# Reshaping a minibinder against heat shock protein 15

The starting design is a 64-residue minibinder, a loop followed by two helices, that lays its first helix across a basic surface of heat shock protein 15.

Target sequence: MAADEKVRIDKWLWAARFYRTRSLAKEAIEGGKVHCEGVRVKVSKEVRPGMVFTIRQGFDEKTVTVKALSDVRGPATVAQMLYEETAESITQREQLTANRQAQNLAHPDHRPSKKDRRQIHKFQDSWK

Starting binder: PPLPPLPPDASPEEIEDYLDEMQTINAEMYDYLMAKGGDPEEVERTYMYYNNLLVSLKRARRQQ

All structures here are computed models, and the binding outcomes drawn from them are predictions, not measurements.

The binder's Glu16, Asp17, Asp20, Glu28 and Asp31 form salt bridges with target lysines and arginines. Its Gln23 and Thr24 meet target Trp14, while its Tyr30 and Tyr47 rest on target Pro75. Each step swaps binder residues in the current lead, initially this design.

## p.Pro1Gly

Pro1, at the tip of the binder's loop, has no steady target contact. Is p.Pro1Gly affinity-enhancing, affinity-reducing or affinity-neutral?

It is predicted to be affinity-enhancing, and is kept. Gly1 grazes target Asp116, the pose shifts, and binder Met22 meets target Phe123. A more flexible terminus may permit this adjustment.

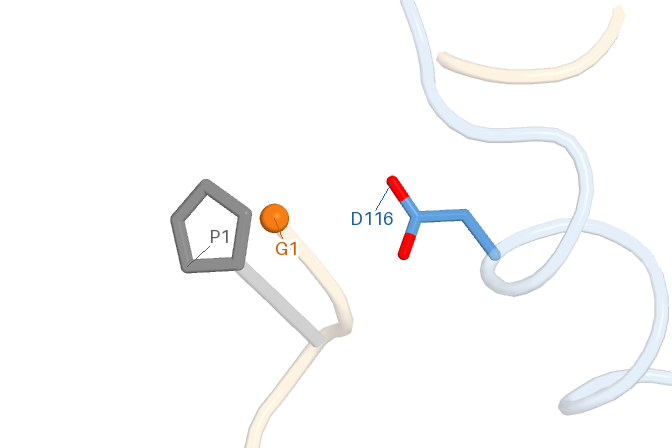
The p.Pro1Gly swap near target Asp116, with the old binder overlaid on the new pose, the old side chain gray, the new residue orange and the target blue. The close-ups each come from a single predicted structure, whose polar contacts are dashed; the description keeps to bonds found in a majority of the models.

## p.Tyr47Gln and p.Leu57His

In the binder's second helix, Tyr47 touches target Pro75, and Leu57 touches target Phe123 and Trp127. With p.Tyr47Gln and p.Leu57His, is binding increased, decreased or unchanged?

Predicted binding is about unchanged, so the current lead stays. Gln47 still meets Pro75, while His57 keeps only Trp127. The shifted pose brings binder Leu54 onto target Phe123 and binder Val55 onto target Val72, perhaps compensating.

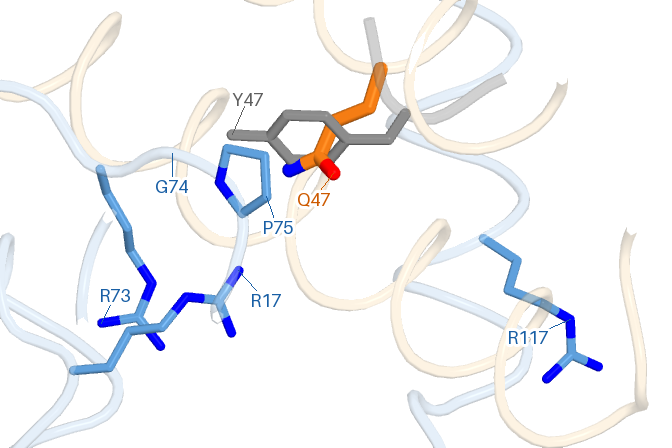
The p.Tyr47Gln swap beside target Arg73, Gly74 and Pro75.

## p.Thr24Tyr and p.Tyr50Trp

Binder Thr24 hydrogen-bonds to target Trp14 and the Arg20 backbone, while second-helix Tyr50 lies against target Arg117, Ile120 and His121. What do p.Thr24Tyr and p.Tyr50Trp do to binding?

Modelled binding becomes far weaker, and both are dropped. No reliable pose emerges. Tyrosine may overcrowd threonine's site, though either enlargement could be responsible.

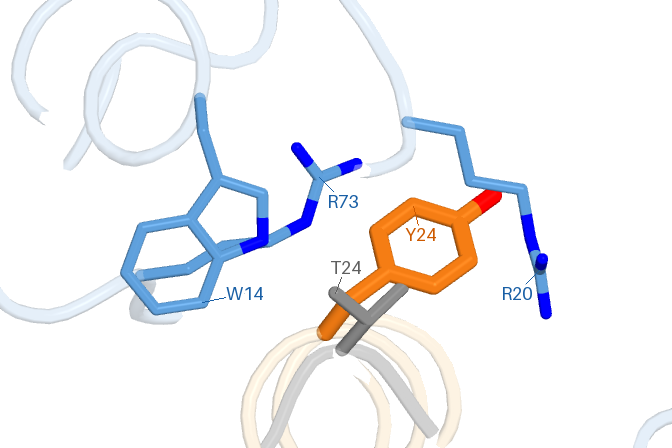
The p.Thr24Tyr swap, overlaid on the earlier pose, with target Trp14, Arg20 and Arg73.

## p.Glu21Arg, p.Asn51His, p.Val55Gln and p.Gln63Ala

Binder Glu21 brushes target Thr21; in the second helix, Asn51 brushes target Val72, while Val55 and Gln63 lack steady partners. True or false: would p.Glu21Arg, p.Asn51His, p.Val55Gln and p.Gln63Ala together outperform the current lead?

True, by prediction, and all are kept. Arg21 leans on target Thr21 and hydrogen-bonds to Ser23, and Gln55 reaches target Val72. Binder Lys58 no longer sits near target Lys11, although binder Asp17 loses its bridge to target Arg22. Longer reach and less repulsion may both help.

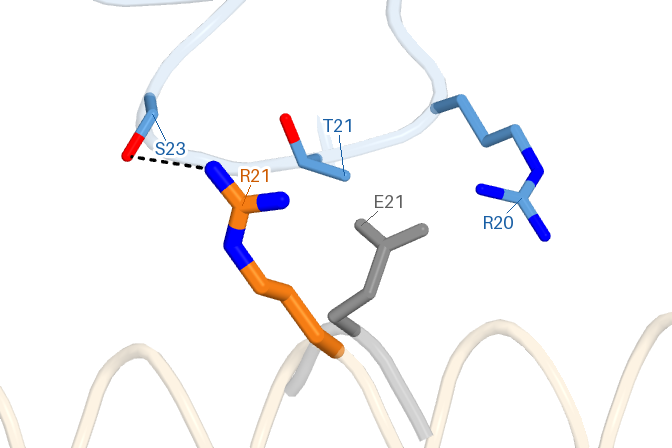
The p.Glu21Arg swap with target Arg20, Thr21 and Ser23.

## p.Glu16Lys and p.Tyr32Met

On the binder's first helix, Glu16 lightly touches target Lys11 and Arg22, and Tyr32 has no steady contact. Are p.Glu16Lys and p.Tyr32Met together affinity-enhancing, affinity-reducing or affinity-neutral?

They are computed to be strongly affinity-reducing, and are discarded. The binder cannot be placed with confidence. Lysine facing positive target residues probably causes repulsion, but its effect is not isolated.

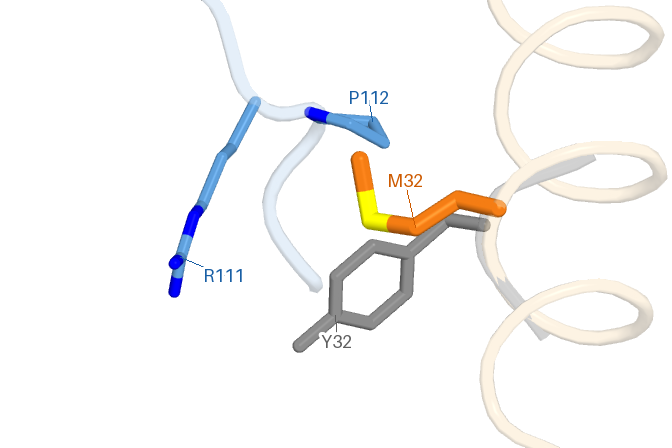
The p.Tyr32Met swap, overlaid on the earlier pose, near target Arg111 and Pro112.

## p.Tyr30Leu and p.Tyr50Phe

Binder Tyr30 rests on target Pro75, while binder Tyr50 now has no steady partner. Do p.Tyr30Leu and p.Tyr50Phe leave binding increased, decreased or unchanged?

Predicted binding is greatly decreased, and neither is kept. The complex has no dependable arrangement. Aromatic rings stack well on proline, so losing Tyr30 may matter, as might losing Tyr50's hydroxyl.

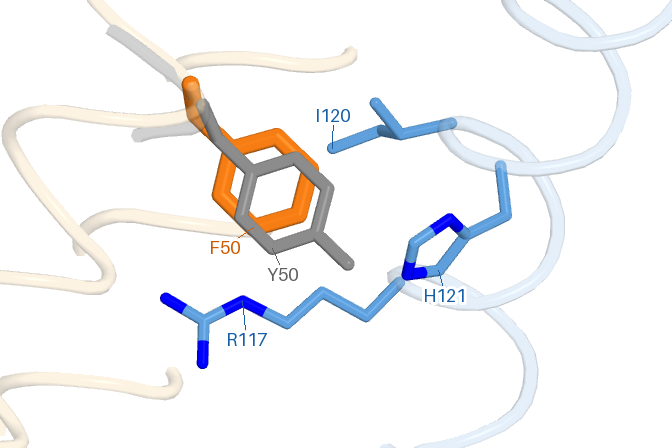
The p.Tyr50Phe swap, overlaid on the earlier pose, with target Arg117, Ile120 and His121.

## p.Glu13Gln and p.His51Phe

First-helix Glu13 makes no steady contact, and binder His51 skims target Val72. What consequence do p.Glu13Gln and p.His51Phe have?

Binding is expected to become far weaker, so the current lead stands. Phe51 presses on Val72, Gln13 grazes target Lys26, and binder Lys58 again approaches target Lys11. Less favorable electrostatics may contribute, but the contacts hardly explain so large a loss.

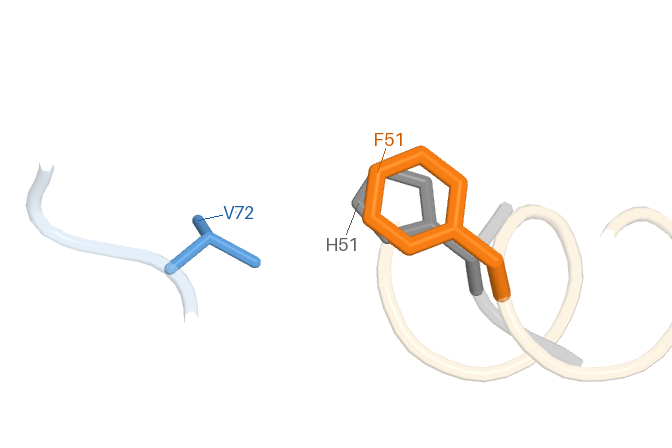
The p.His51Phe swap beside target Val72.

## p.Met22Glu and p.Ala27Ser

In the binder's first helix, Met22 touches target Phe123, while Ala27 sits on target Gly74 and makes a backbone hydrogen bond with Arg17. True or false: would p.Met22Glu with p.Ala27Ser beat the current lead?

True, the pair is predicted to bind better and is carried forward. Ser27 keeps alanine's contacts and adds hydrogen bonds to target Arg17 and Arg73; Glu22 has no steady partner. The small hydroxyl plausibly helps, though extra negative charge may also suit this basic target.

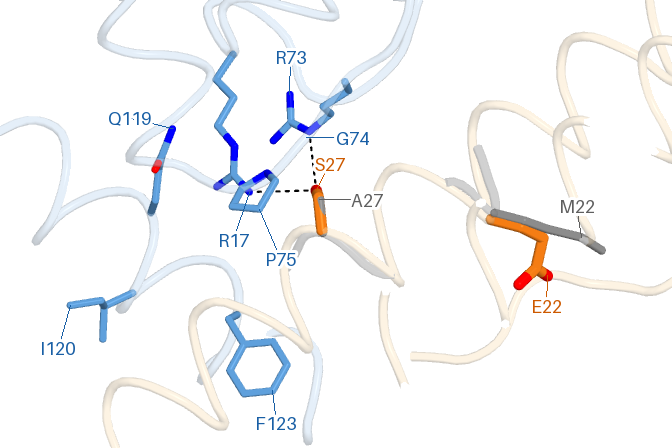
The p.Ala27Ser and p.Met22Glu swaps with target Arg17, Arg73, Gly74 and Phe123.

## p.Arg21Glu and p.Leu54Ile

Binder Arg21 leans on target Thr21, and second-helix Leu54 lacks a steady contact. Is p.Arg21Glu with p.Leu54Ile affinity-enhancing, affinity-reducing or affinity-neutral?

The pair is modelled as roughly affinity-neutral and is not adopted. Glu21 only brushes Thr21, and Ile54 finds no partner. In the shifted pose, binder Asp17 and Glu22 form salt bridges with target Arg22 and Lys115 respectively, possibly offsetting the lost packing.

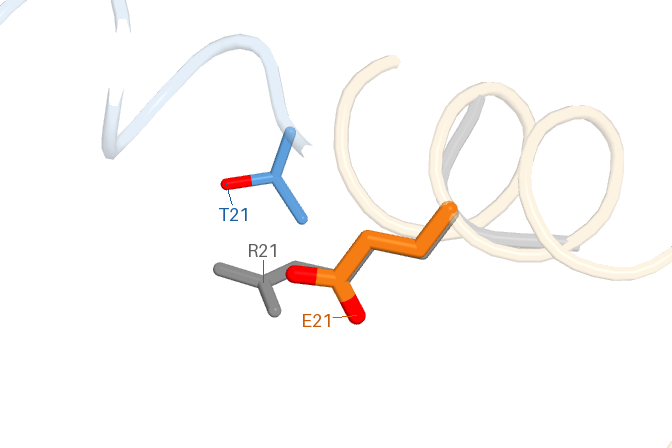
The p.Arg21Glu swap near target Thr21, with the old binder overlaid on the new pose.

## p.Leu3Gln and p.Leu54Ile

Neither Leu3, in the binder's loop, nor Leu54 steadily touches the target. With p.Leu3Gln and p.Leu54Ile, is binding increased, decreased or unchanged?

Predicted binding is increased, and both join the current lead. Gln3 makes a backbone hydrogen bond with target Gln119, and Ile54 settles against target Ile120, perhaps securing that target helix. Ile54 lacks this contact in the previous step, so its value may depend on context.

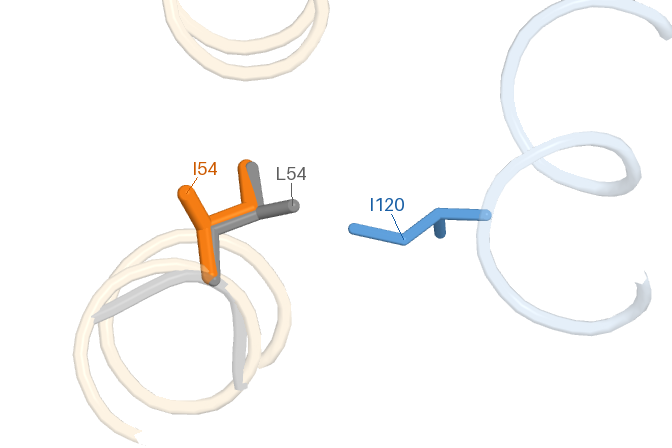
The p.Leu54Ile swap near target Ile120, with the old binder overlaid on the new pose.

## p.Gln23Tyr

Binder Gln23 nestles against target Trp14 and Val72 and hydrogen-bonds to the Arg73 backbone. What does p.Gln23Tyr do to binding?

Computed binding becomes far weaker, and glutamine stays. This swap alone leaves no trustworthy pose. A rigid ring probably cannot fit where the slender amide reaches the target's backbone.

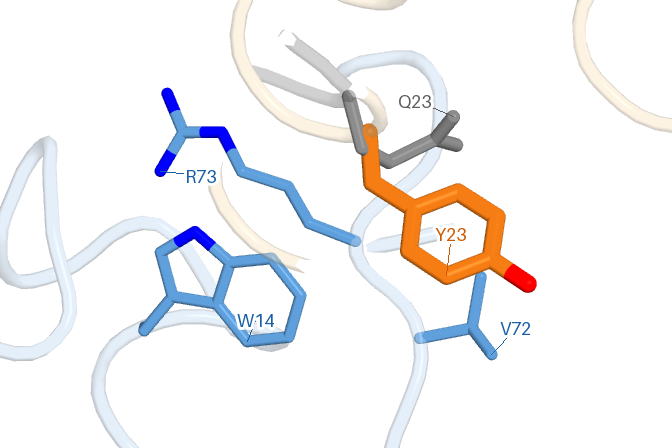
The p.Gln23Tyr swap with target Trp14, Val72 and Arg73.

## p.Thr24Val and p.Glu42Arg

Binder Thr24 hydrogen-bonds to target Trp14 and the Arg20 backbone; second-helix Glu42 has no steady partner. True or false: would p.Thr24Val with p.Glu42Arg outperform the current lead?

False, the pair is predicted to underperform and is dropped. Val24 touches both target residues without hydrogen bonding, the pose shifts, and binder Ser27 loses its bond to target Arg73. Valine resembles threonine in shape, which suggests the hydroxyl matters, although Arg42, still without contacts, adds potentially unwelcome positive charge.

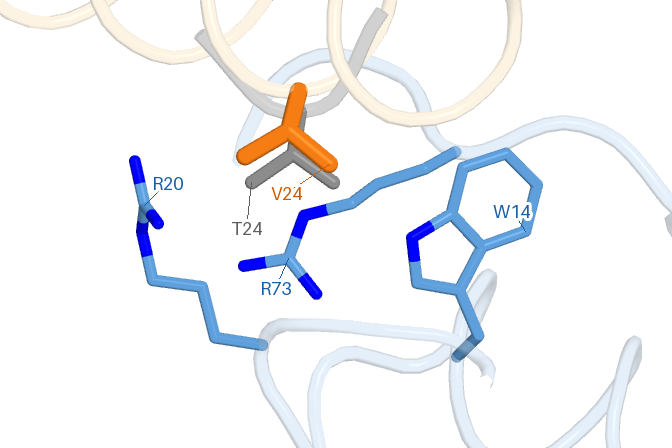
The p.Thr24Val swap with target Trp14, Arg20 and Arg73.

## p.Ser27Thr and p.Leu53Arg

Binder Ser27 hydrogen-bonds to target Arg17 and Arg73, and second-helix Leu53 lies on target Ile120 and Gln124. Are p.Ser27Thr and p.Leu53Arg together affinity-enhancing, affinity-reducing or affinity-neutral?

The prediction is affinity-reducing, so neither is retained. In a shifted pose, Thr27 bonds to Arg73 but not Arg17, and Arg53 loses leucine's contacts. Crowding by the added methyl, lost hydrophobic packing or both could be the cause.

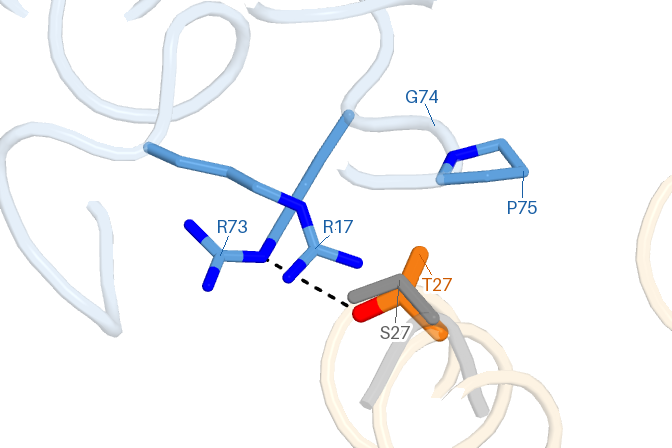
The p.Ser27Thr swap with target Arg17, Arg73 and Gly74.

## p.Ile15Asp and p.Thr24Trp

First-helix Ile15 grazes target Phe123, while binder Thr24 sits among target Trp14, Arg20 and Arg73. Do p.Ile15Asp and p.Thr24Trp leave binding increased, decreased or unchanged?

Modelled binding is sharply decreased, and both are discarded. No convincing pose forms. As with tyrosine, a large ring at position 24 probably lacks room, though Asp15 may share responsibility.

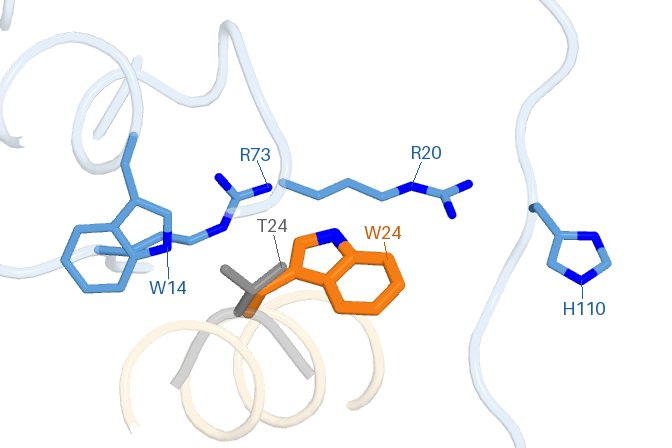
The p.Thr24Trp swap with target Trp14, Arg20, Arg73 and His110.

## p.Arg61Leu

Near the end of the binder's second helix, Arg61 rests on target Trp127. What consequence does p.Arg61Leu have?

Essentially none is predicted, and the current lead stays. Leu61 makes no steady contact, and binder Arg62 is no longer close to target Lys11. The tryptophan contact may be dispensable, or reduced repulsion may balance its loss.

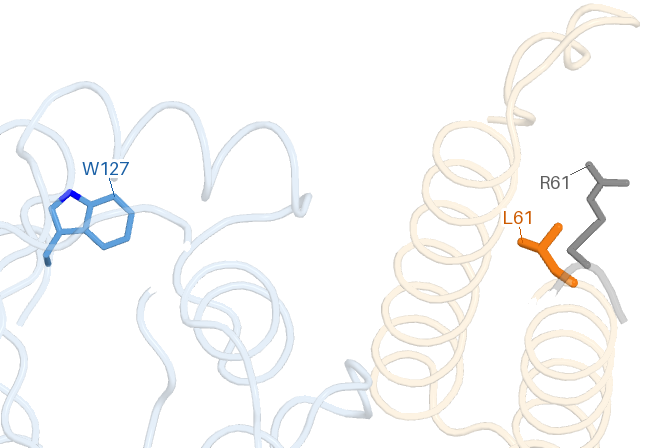
The p.Arg61Leu swap near target Trp127.

## p.Ile15Val, p.Tyr18Gln, p.Tyr30Trp and p.Leu57Val

Binder Ile15 and Tyr18 skim target Phe123 and Gln119 respectively. Binder Tyr30 covers target Pro75, and Leu57 meets target Ile120 and Phe123. True or false: would p.Ile15Val, p.Tyr18Gln, p.Tyr30Trp and p.Leu57Val together beat the current lead?

False, they are expected to bind less well and are dropped. Trp30 keeps Pro75 as the pose shifts, but the shortened side chains all lose contact. A looser hold on the target helix bearing Phe123 is a plausible reason.

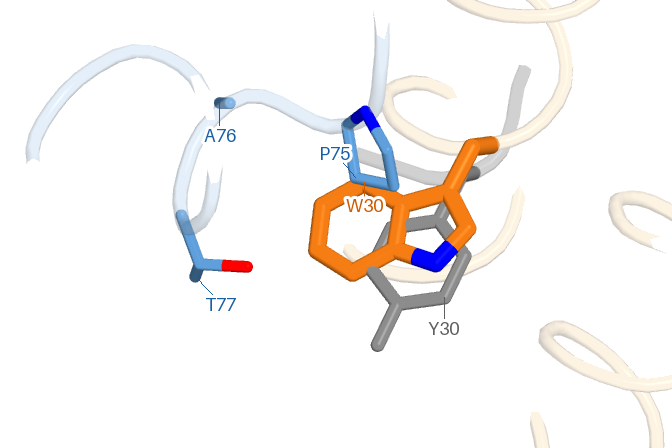
The p.Tyr30Trp swap with target Pro75, Ala76 and Thr77.

## Which design comes out best?

The best design carries p.Pro1Gly, p.Leu3Gln, p.Glu21Arg, p.Met22Glu, p.Ala27Ser, p.Asn51His, p.Leu54Ile, p.Val55Gln and p.Gln63Ala. It is predicted to bind far better than the start, with a confidently modelled interface.

Final binder: GPQPPLPPDASPEEIEDYLDREQTINSEMYDYLMAKGGDPEEVERTYMYYHNLIQSLKRARRAQ

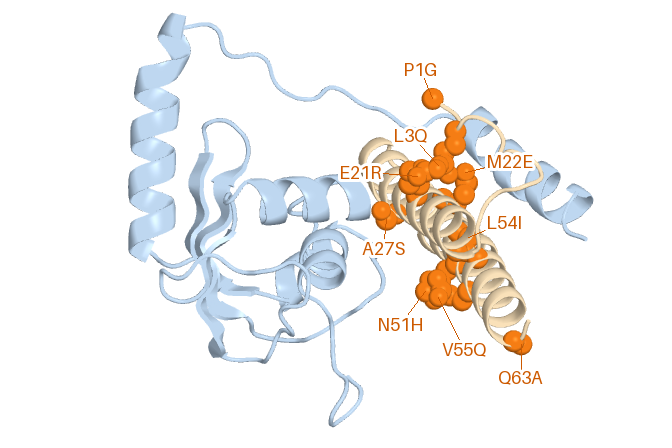
The final complex, with the target pale blue, the binder pale orange and side chains that differ from the start as orange spheres.

## What does this target want from a binder?

The predictions favor a compact polar center on the binder's first helix: Gln23, Thr24 and Ser27, hydrogen-bonding around target Trp14, Arg17, Arg20 and Arg73. Acids flank it, with binder Glu13, Glu16, Asp20, Glu28 and Asp31 pairing with target Lys26, Arg22, Arg20 and Arg17.

They also favor a ring, binder Tyr30, on target Pro75, and hydrophobic side chains at binder positions 53, 54 and 57 against the target's Ile120 and Phe123 patch. Binder positions 47 and 61 appear more forgiving.

They disfavor bulky rings at binder positions 23 and 24, removing the acids at 13 and 16, and trimming several side chains facing the hydrophobic patch. Of these warnings, only the one for position 23 rests on a lone swap; the others are inferred from combinations.